The target was a TetR family transcriptional regulator C-terminal domain-containing protein from a Solirubrobacterales bacterium.

Target sequence: MSTLLESSGSPGSPTGRETRGDARRKLLLQTTLRLIGEQGIAAVNHRSVAKAADVPLGSTTYWFGSRQEMLTEALREFVNAENATLEFRLDDVAGDELRTSQLVEAFTAHLVSQLGEERWRTVAQYTLMQEAIRDPELELICREWTEAWTGALIPLFGRLGTTDPELESRAFLALLDGLLINQLATPDPNASENFLRPALEAWFSRFDDPDPDRS

Starting minibinder sequence: SDEDLDRLIEAIEMFLPRATIKLAKATKKLEDDAGKGEATEKEVQKVEALGQIVRELEGGLKMELEVKAARQ

Predicted structure:
């Protein structure tokens, strides 16, 4: 939760009181995600989250009845935050004329941005997605997430002229995940040049382009 | 190549100010509406989402500038 919410609860508004409670709950969930990303999922329990968030243990037990609830709500919070970024991430590729070279640059920048100082979020993401393999509540959240991102990319692949924009969007998301997971597990300091951009260039080369800006 | 790295850095340097301006506008609107007791959850989400994007772009830029510096 941003400093803005913690500092701006308005007196006399129902949202002011709700905002303060929401801010504490969000802090605990963000702390949970950070512990997962920095220390692994085994590090997470009510006590470790309370310690890391610098709050009394009663705060975590008040909001979450179990470790599993805390993990499920942390994934939900993560997915909600990521879905809220979709329209803004896609703004940079919006326009009347679509060029594959611009898509390669935008998505390379996106991948690199997931691997910088915020990489703990990306690690937490894949840690929780792996847990979803054996956890139906997490699986449901991952399905909703995949559907939201697939839906957001469908217009892009439709404009590229593919016969199956939904399949292309799903396959592209799998490519992005594979690139991120591979770089996280086997880091290359020159990944953008050696791996990320070439993979995206190869992917987008399948779409109809000679474009004067590319040739 | 150095040209590929420079293009990536230039792309991030183009995206970052755009996101920063959007964040500033969203923050001002949220502050104005909060002052009237009219702040909404959507406005909060927008500020949070844009803030996250700005932090990601800043971190990515820092990382790629370090790669560039190491080549020199």
């Amino acid at each position: 939760m941003s400093t803005l919410l913690e500092s701006s609860g308005s007196p006399g508004s129902p949202t002011g009181r709700e905002t303060r409670g929401d801010a504490r709950r969000k802090l605990l969930l963000q702390t949970t995600l950070r512990l997962i990303g920095e220390q692994g999922i085994a590090a997470v329990n009510h006590r470790s989250v309370a310690k890391a968030a610098d709050v009394p243990l009663g705060s975590t037990t008040y909001w979450f009845g179990s470790r599993q609830e805390m993990l499920t709500e942390a994934l939900r919070e993560f997915v909600n935050a990521e879905n809220a970024t979709l329209e803004f991430r896609l703004d940079d590729v919006a326009g009347d004329e679509l060029r594959t070279s611009q898509l390669v640059e935008a998505f390379t920048a996106h991948l690199v941005s997931q691997l910088g100082e915020e990489r703990w979020r990306t690690v937490a993401q894949y840690t929780l997605m792996q847990e979803a393999i054996r956890d139906p509540e997490l699986e449901l959240i991952c399905r909703e997430w995949t559907e939201a991102w697939t839906g957001a990319l469908i217009p892009l692949f439709g404009r590229l002229g593919t016969t199956d924009p939904e399949l292309e969007s799903r396959a592209f998301l799998a490519l992005l995940d594979g690139l991120l997971i591979n770089q996280l597990a086997t880091p290359d300091p020159n990944a953008s040049e050696n791996f990320l951009r070439p993979a995206l260039e190869a992917w987008f080369s399948r779409f109809d382009d000679p474009d004067p800006d590319r040739s | 190549s150095d040209e590929d790295l420079d293009r990536l850095i230039e792309a991030i340097e183009m995206f970052l100010p755009r996101a920063t301006i959007k964040l500033a506008k969203a923050t001002k609107k949220l502050e104005d509406d909060a002052g009237k007791g009219e702040a909404t959850e959507k406005e909060v989400q927008k500020v949070e989402a844009l803030g996250q994007i700005v932090r990601e772009l800043e971190g990515g830029l820092k990382m790629e500038l370090e790669v560039k510096a190491a080549r020199q």

The structures and binding effects described here, however plausible, were computed rather than measured.

## Candidate 1

The first candidate carried p.Leu8Tyr + p.Ala11Tyr in binder helix 1, where Leu8 rested on target Thr108 and Ala109, and Ala11 grazed target Glu105. Predicted affinity fell sharply from that of the starting design, which remained the baseline. Both tyrosines reached target Ala109, while binder Phe15 lost that contact and binder Arg18 lost its salt bridge to target Asp92. Two added rings probably crowded this patch.

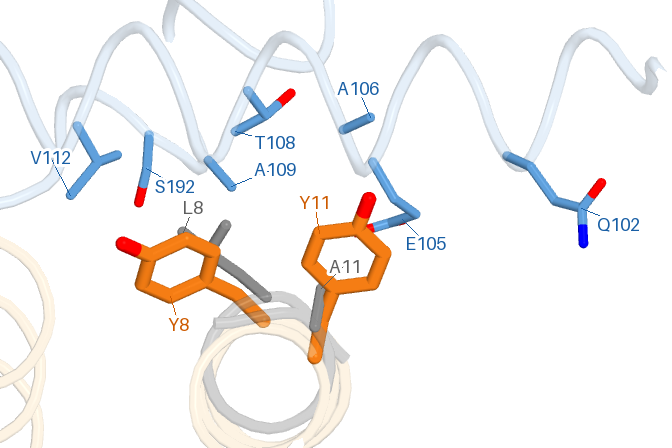
The p.Leu8Tyr + p.Ala11Tyr sites near target Glu105, Thr108 and Ala109, with old side chains gray, new ones orange and target residues blue. Each close-up shows one of several predicted models, with close polar atoms joined by dashes; only those that persist from model to model count as bonds in the text.

## Candidate 2

In helix 2, p.Glu48Pro + p.Ala49Ser + p.Glu56Ala replaced glutamates paired with target Lys26 and Arg89, respectively, and an alanine nestled against target Ala84, Thr85 and Phe88. The candidate underperformed badly in silico and could not be placed reliably on the target. Proline may have disrupted the helix, compounding the loss of the salt bridges.

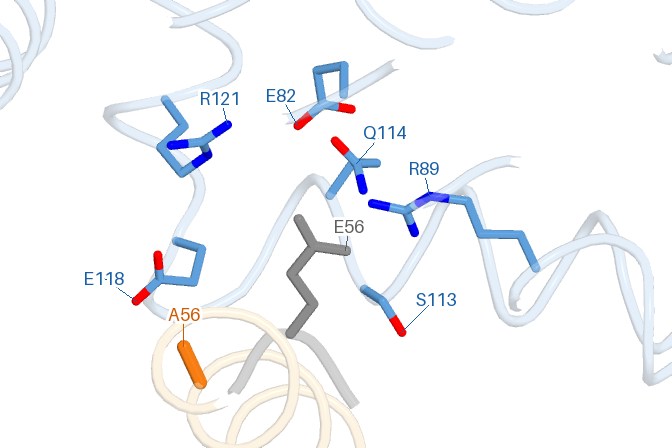
The p.Glu56Ala site, laid onto the earlier design's pose, near target Glu82, Arg89 and Glu118.

## Candidate 3

The pair p.Val47Ile + p.Ala49Asp altered a valine that brushed target Leu4 and the same closely packed alanine. The modelled interaction became much weaker. Binder Asp49 retained only target Ala84, and binder Lys46 and Leu50 lost contact with target Phe88. A carboxylate is costly to bury and probably fitted poorly where a methyl group had sat.

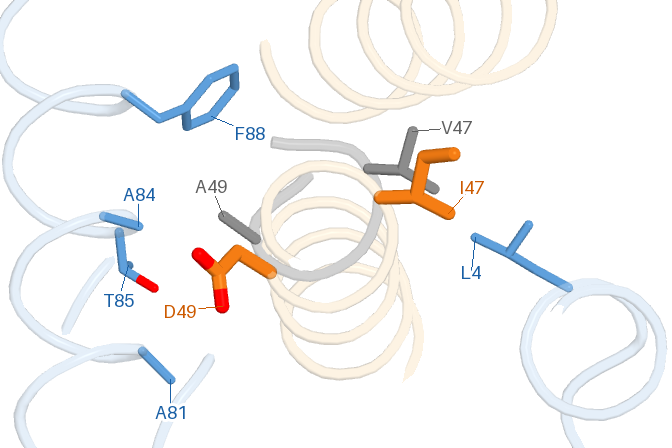
The p.Val47Ile + p.Ala49Asp sites with target Leu4, Ala84, Thr85 and Phe88.

## Candidate 4

With p.Arg7Tyr + p.Glu31Arg, the binder exchanged an arginine salt-bridged to target Glu105, though close to target Arg197, and a glutamate that skimmed target Leu4. Predicted affinity fell. The tyrosine only grazed Arg197, and the new arginine found no lasting partner. The lost ion pair may have outweighed any relief from repulsion.

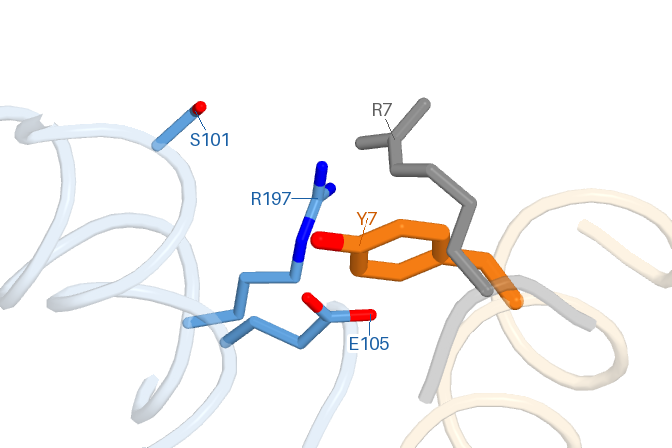
The p.Arg7Tyr site beside target Glu105 and Arg197.

## Candidate 5

Next came p.Phe15Tyr + p.Lys22Tyr + p.Ile53His. The phenylalanine had lain on target Asp92, Ala106 and Ala109, the lysine had paired with target Asp91, and the isoleucine had covered target Thr85, Phe88 and Arg89. Predicted affinity held level, and the baseline stood. Binder Tyr15 kept the same partners, Tyr22 hydrogen-bonded to target Asp91 and reached target Phe88, and His53 gave up only target Thr85. The replacements apparently did comparable work.

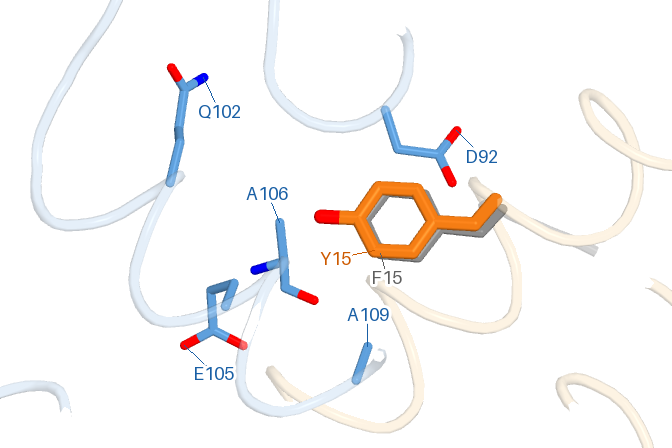
The p.Phe15Tyr site with target Asp92, Ala106 and Ala109.

## Candidate 6

The substitutions p.Glu48Phe + p.Gly60Arg replaced the partner of target Lys26 and a glycine lying lightly against target Val112 and Ser113. The modelled interaction weakened greatly, and no dependable binding arrangement emerged. The salt bridge was necessarily gone, and arginine may have lacked room in the glycine's place.

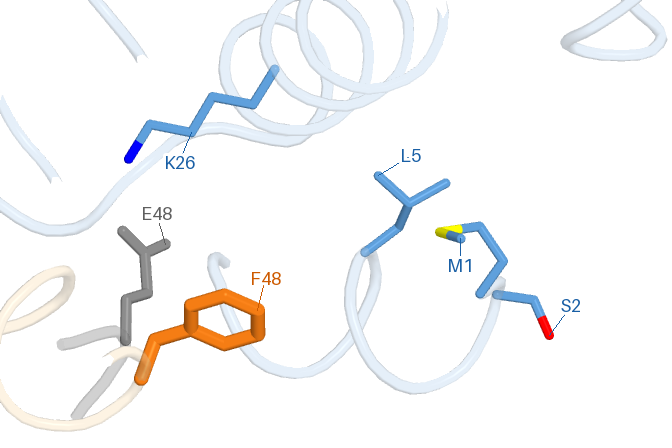
The p.Glu48Phe site with target Met1, Leu5 and Lys26.

## Candidate 7

In p.Arg7Asp + p.Glu48Gln + p.Arg71Met, the original residues formed salt bridges with target Glu105, Lys26 and Glu193, respectively. Predicted affinity dropped steeply. The binder's placement was uncertain, but a loss of charge complementarity was a likely cause, especially with an acid introduced near target Glu105.

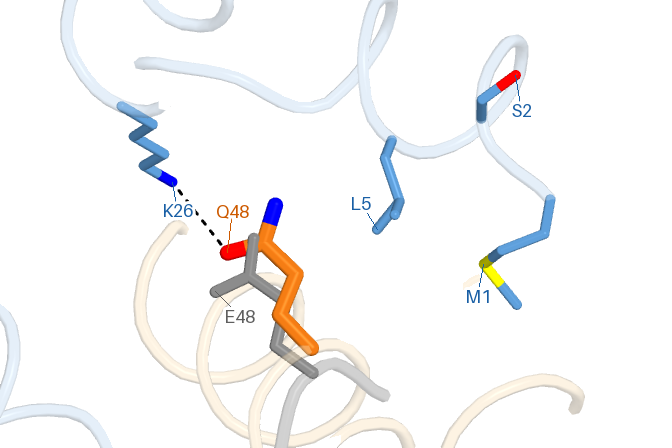
The p.Glu48Gln site near target Leu5 and Lys26.

## Candidate 8

Of the binder residues changed by p.Leu5Phe + p.Ala39His + p.Arg55Glu, only Arg55 had a steady contact, with target Glu118. This candidate underperformed by a wide margin in silico and yielded no trustworthy complex. Repulsion between the new glutamate and Glu118 was a plausible, though unisolated, cause.

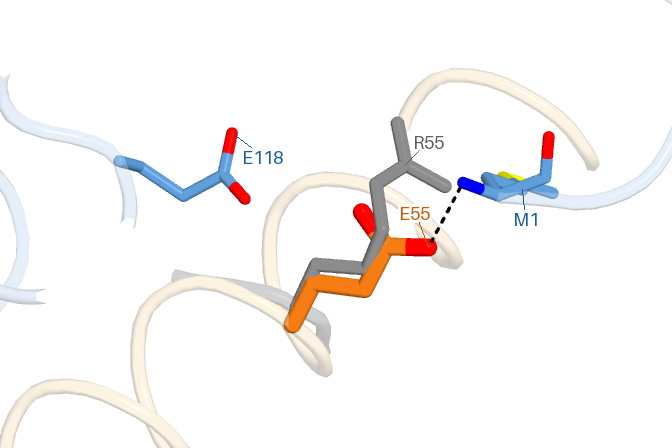
The p.Arg55Glu site with target Met1 and Glu118.

## Candidate 9

Late in helix 2, p.Met63Gly + p.Glu64His replaced a methionine lying on target Val112 and Leu115 and a glutamate that touched Val112 and hydrogen-bonded to target Ser192. The modelled interaction was far weaker, with no reliable geometry to inspect. Glycine offers no side chain for hydrophobic packing and tends to destabilize helices; either effect could have contributed.

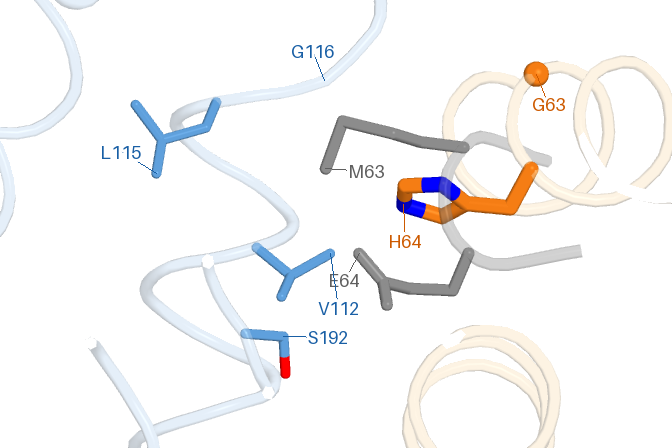
The p.Met63Gly + p.Glu64His sites with target Val112, Leu115 and Ser192.

## Candidate 10

The pair p.Glu31Asp + p.Glu56Gln shortened the glutamate near target Leu4 and neutralized the one that paired with target Arg89 but also lay near the target's acidic Glu82 and Glu118. Predicted affinity rose, and this candidate became the baseline.

Binder Gln56 held target Arg89 through a hydrogen bond and still rested on target Ser113 and Glu118, whereas binder Asp31 made no steady contact. The amide probably preserved the useful interactions while easing repulsion, although neither substitution was tested alone.

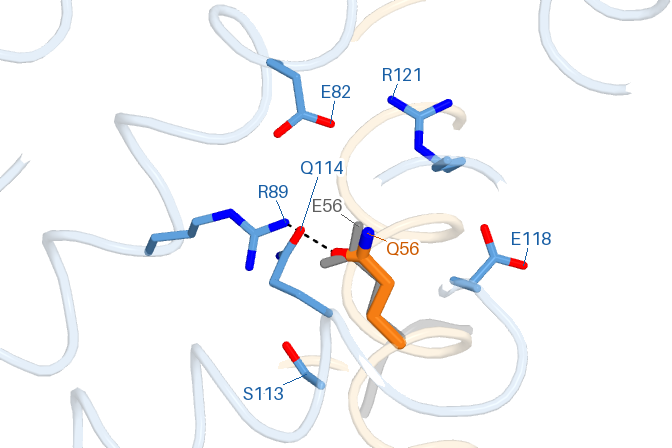
The p.Glu56Gln site among target Glu82, Arg89, Ser113 and Glu118.

## Candidate 11

With p.Ala11Phe + p.Ala39Arg, the binder enlarged the alanine beside target Glu105 and a loop alanine with no regular partner. Predicted affinity was essentially unchanged, and neither substitution was kept. Binder Phe11 covered target Glu105, Ala106 and Ala109, but binder Phe15 lost both alanines. One ring seemingly just took over from another.

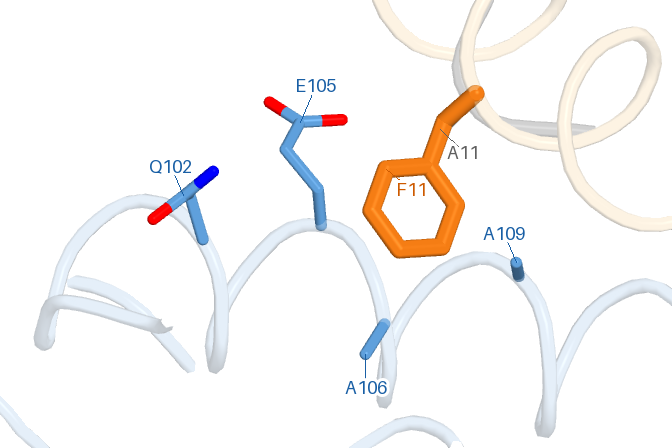
The p.Ala11Phe site with target Glu105, Ala106 and Ala109.

## Candidate 12

The substitutions p.Ala11Thr + p.Arg71Asn changed the alanine by target Glu105 again, along with an arginine that hydrogen-bonded to target Asn190 and paired with target Glu193. The candidate outperformed the baseline in silico and replaced it.

Binder Thr11 and Arg7 now both pressed against Glu105, and binder Asn71 kept the hydrogen bond without the salt bridge. Threonine may have been large enough to add contact yet small enough to leave binder Phe15 undisturbed, though the credit could not be divided between the substitutions.

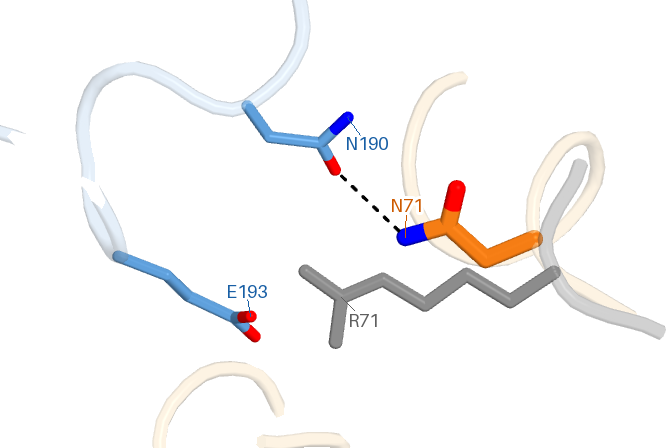
The p.Arg71Asn site beside target Asn190 and Glu193.

## Candidate 13

Before p.Leu5Tyr + p.Arg18Leu + p.Glu48Leu, the baseline's Leu5 contacted target Glu193, while its Arg18 and Glu48 paired with target Asp92 and Lys26. The modelled interaction became weaker. The tyrosine gained a hydrogen bond to target Asn190 and binder Leu48 met target Leu5, but binder Leu18 had no stable partner. These gains apparently failed to repay the lost salt bridges.

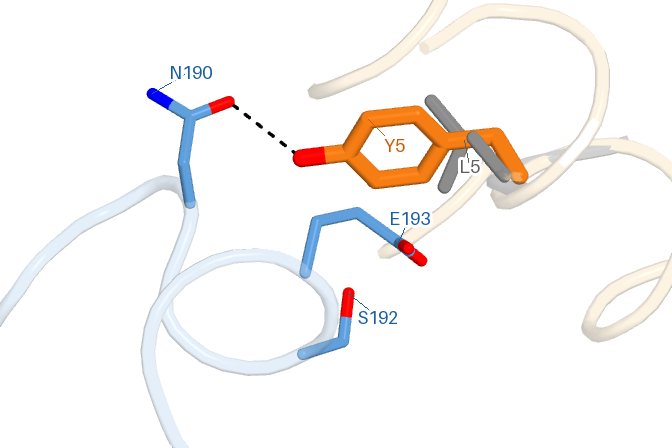
The p.Leu5Tyr site with target Asn190, Ser192 and Glu193.

## Candidate 14

In p.Glu41Arg + p.Glu48Phe, the first glutamate had sat near the like-charged target Asp22, and the second had paired with target Lys26. A large fall in predicted affinity followed. Yet binder Arg41 formed a salt bridge with Asp22, and binder Phe48 spread over target Met1, Lys26, Gln30 and Ala81. Losing the Lys26 ion pair, along with the contact between binder Ala49 and target Phe88, may have mattered more.

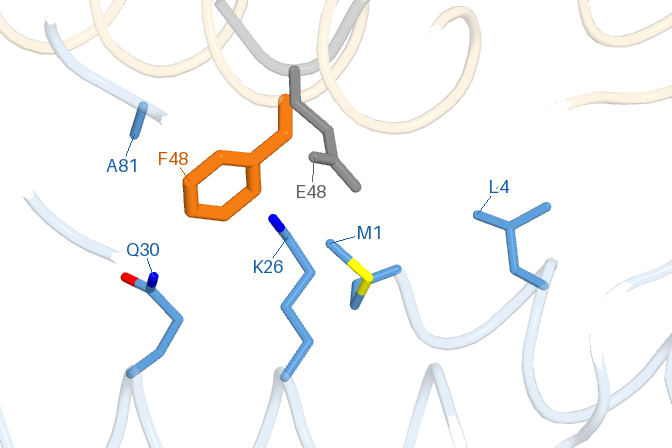
The p.Glu48Phe site among target Met1, Lys26, Gln30 and Ala81.

## Candidate 15

The pair p.Glu10Lys + p.Gln52Leu replaced a glutamate without steady target contact and a glutamine hydrogen-bonded to target Glu82. The candidate roughly matched the baseline in silico and was not adopted. The lysine remained unengaged, while the leucine leaned on target Arg121, perhaps offsetting the lost hydrogen bond.

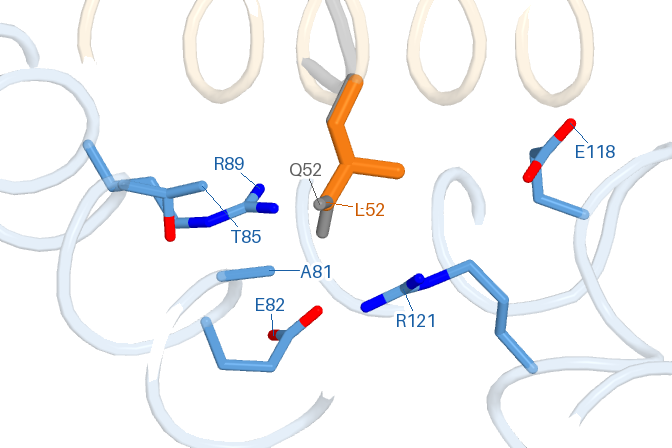
The p.Gln52Leu site near target Glu82 and Arg121.

## Candidate 16

The substitutions p.Leu57Tyr + p.Glu64Gln changed a leucine that scarcely reached target Ser113 and the glutamate contacting target Val112 and Ser192. The modelled interaction stayed about as strong, so the baseline was retained. The tyrosine settled against target Ala109 and Ser113 without evident net benefit. The glutamine kept both earlier contacts, suggesting that they did not require a charge.

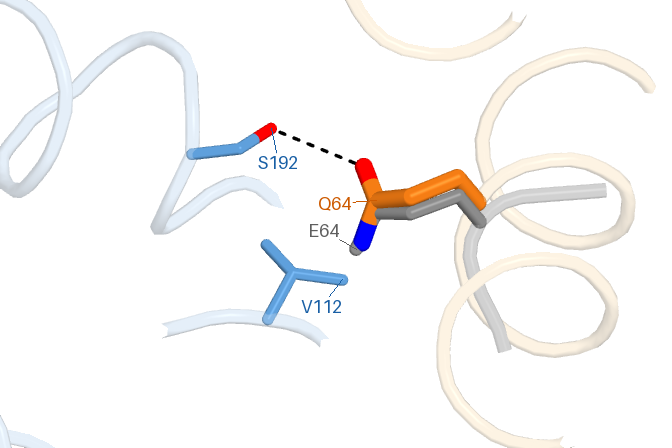
The p.Glu64Gln site with target Val112 and Ser192.

## Candidate 17

With p.Asp2Asn + p.Glu41Ala, the binder shed acids near target Glu193 and Asp22, respectively. Predicted affinity hardly moved, and the baseline stayed. The asparagine still only brushed Glu193, and the alanine had no persistent contact. Any repulsion at these peripheral sites was probably small.

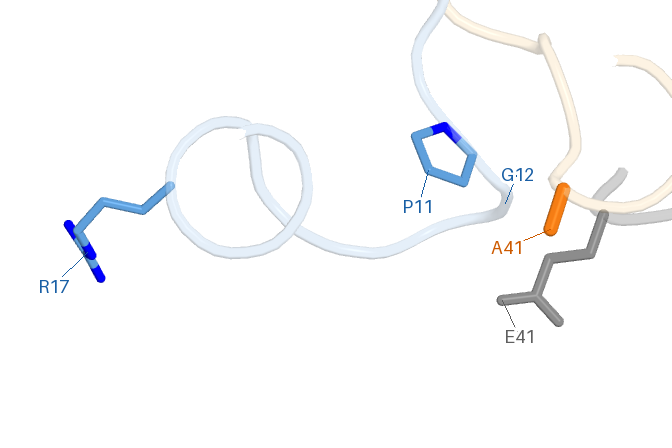
The p.Glu41Ala site with target Pro11, Gly12 and Arg17.

## Candidate 18

The combination p.Pro17Ser + p.Gln45Lys + p.Leu57Tyr altered two helical residues lacking steady target contacts and the leucine at the edge of target Ser113. The modelled interaction grew stronger, and all three substitutions were kept.

Binder Tyr57 again met target Ala109 and Ser113, and binder Ile12 gained target Val112, although some polar contacts elsewhere disappeared. Binder Ser17 and Lys45 remained unengaged. Because the same tyrosine had brought no net gain in candidate 16, its contacts alone did not explain the result. Removing proline may have let helix 1 sit more favorably.

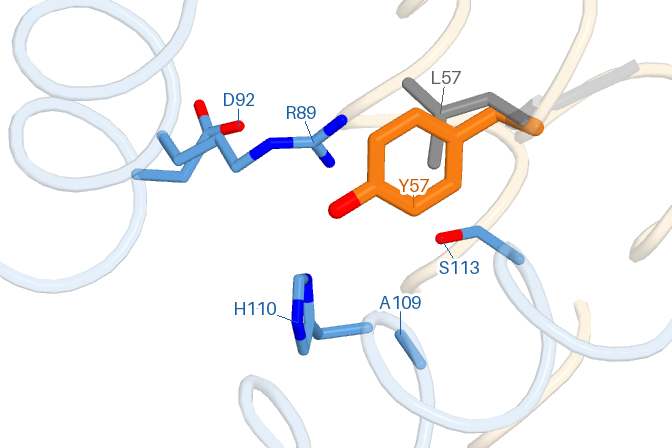
The p.Leu57Tyr site near target Arg89, Ala109 and Ser113.

## What the predictions favored

Candidate 18 was the best design, with predicted affinity far above that of the start. It carried p.Ala11Thr + p.Pro17Ser + p.Glu31Asp + p.Gln45Lys + p.Glu56Gln + p.Leu57Tyr + p.Arg71Asn.

Final sequence: SDEDLDRLIETIEMFLSRATIKLAKATKKLDDDAGKGEATEKEVKKVEALGQIVRQYEGGLKMELEVKAANQ

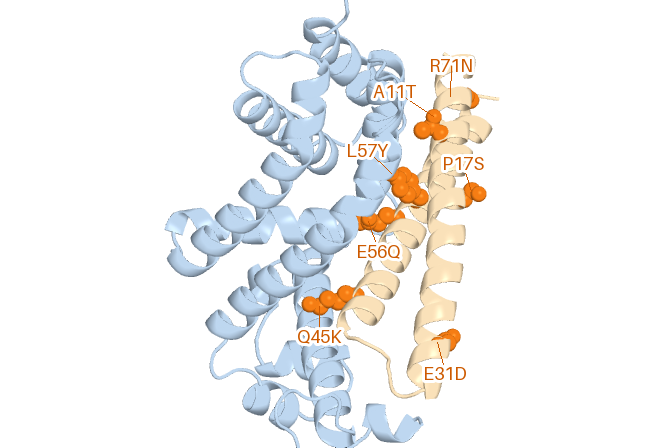
The final complex, with the target pale blue, the binder pale orange and side chains differing from the start as orange spheres.

The predictions favored closely fitted nonpolar packing, although the role of each position was inferred from combined substitutions. Binder Leu8, Ile12, Phe15 and Tyr57 surrounded target Ala109, with a modest threonine alongside at binder position 11. Binder Ala49, Leu50 and Ile53 gathered on target Phe88, and binder Met63 covered target Val112 and Leu115.

Around this packing, the favored binder had positive side chains at positions 7, 18 and 55, facing target Glu105, Asp92 and Glu118. It had a neutral amide at position 56, where the target presented mixed charges, and glutamate at position 48, opposite target Lys26. Every candidate that replaced this glutamate underperformed in silico.

The predictions argued against placing rings at both binder positions 8 and 11, introducing a polar group at 49, or stripping the side chain from 63. They also disfavored trading the salt bridge at 48 for hydrophobic bulk, even when the larger residue touched more of the target.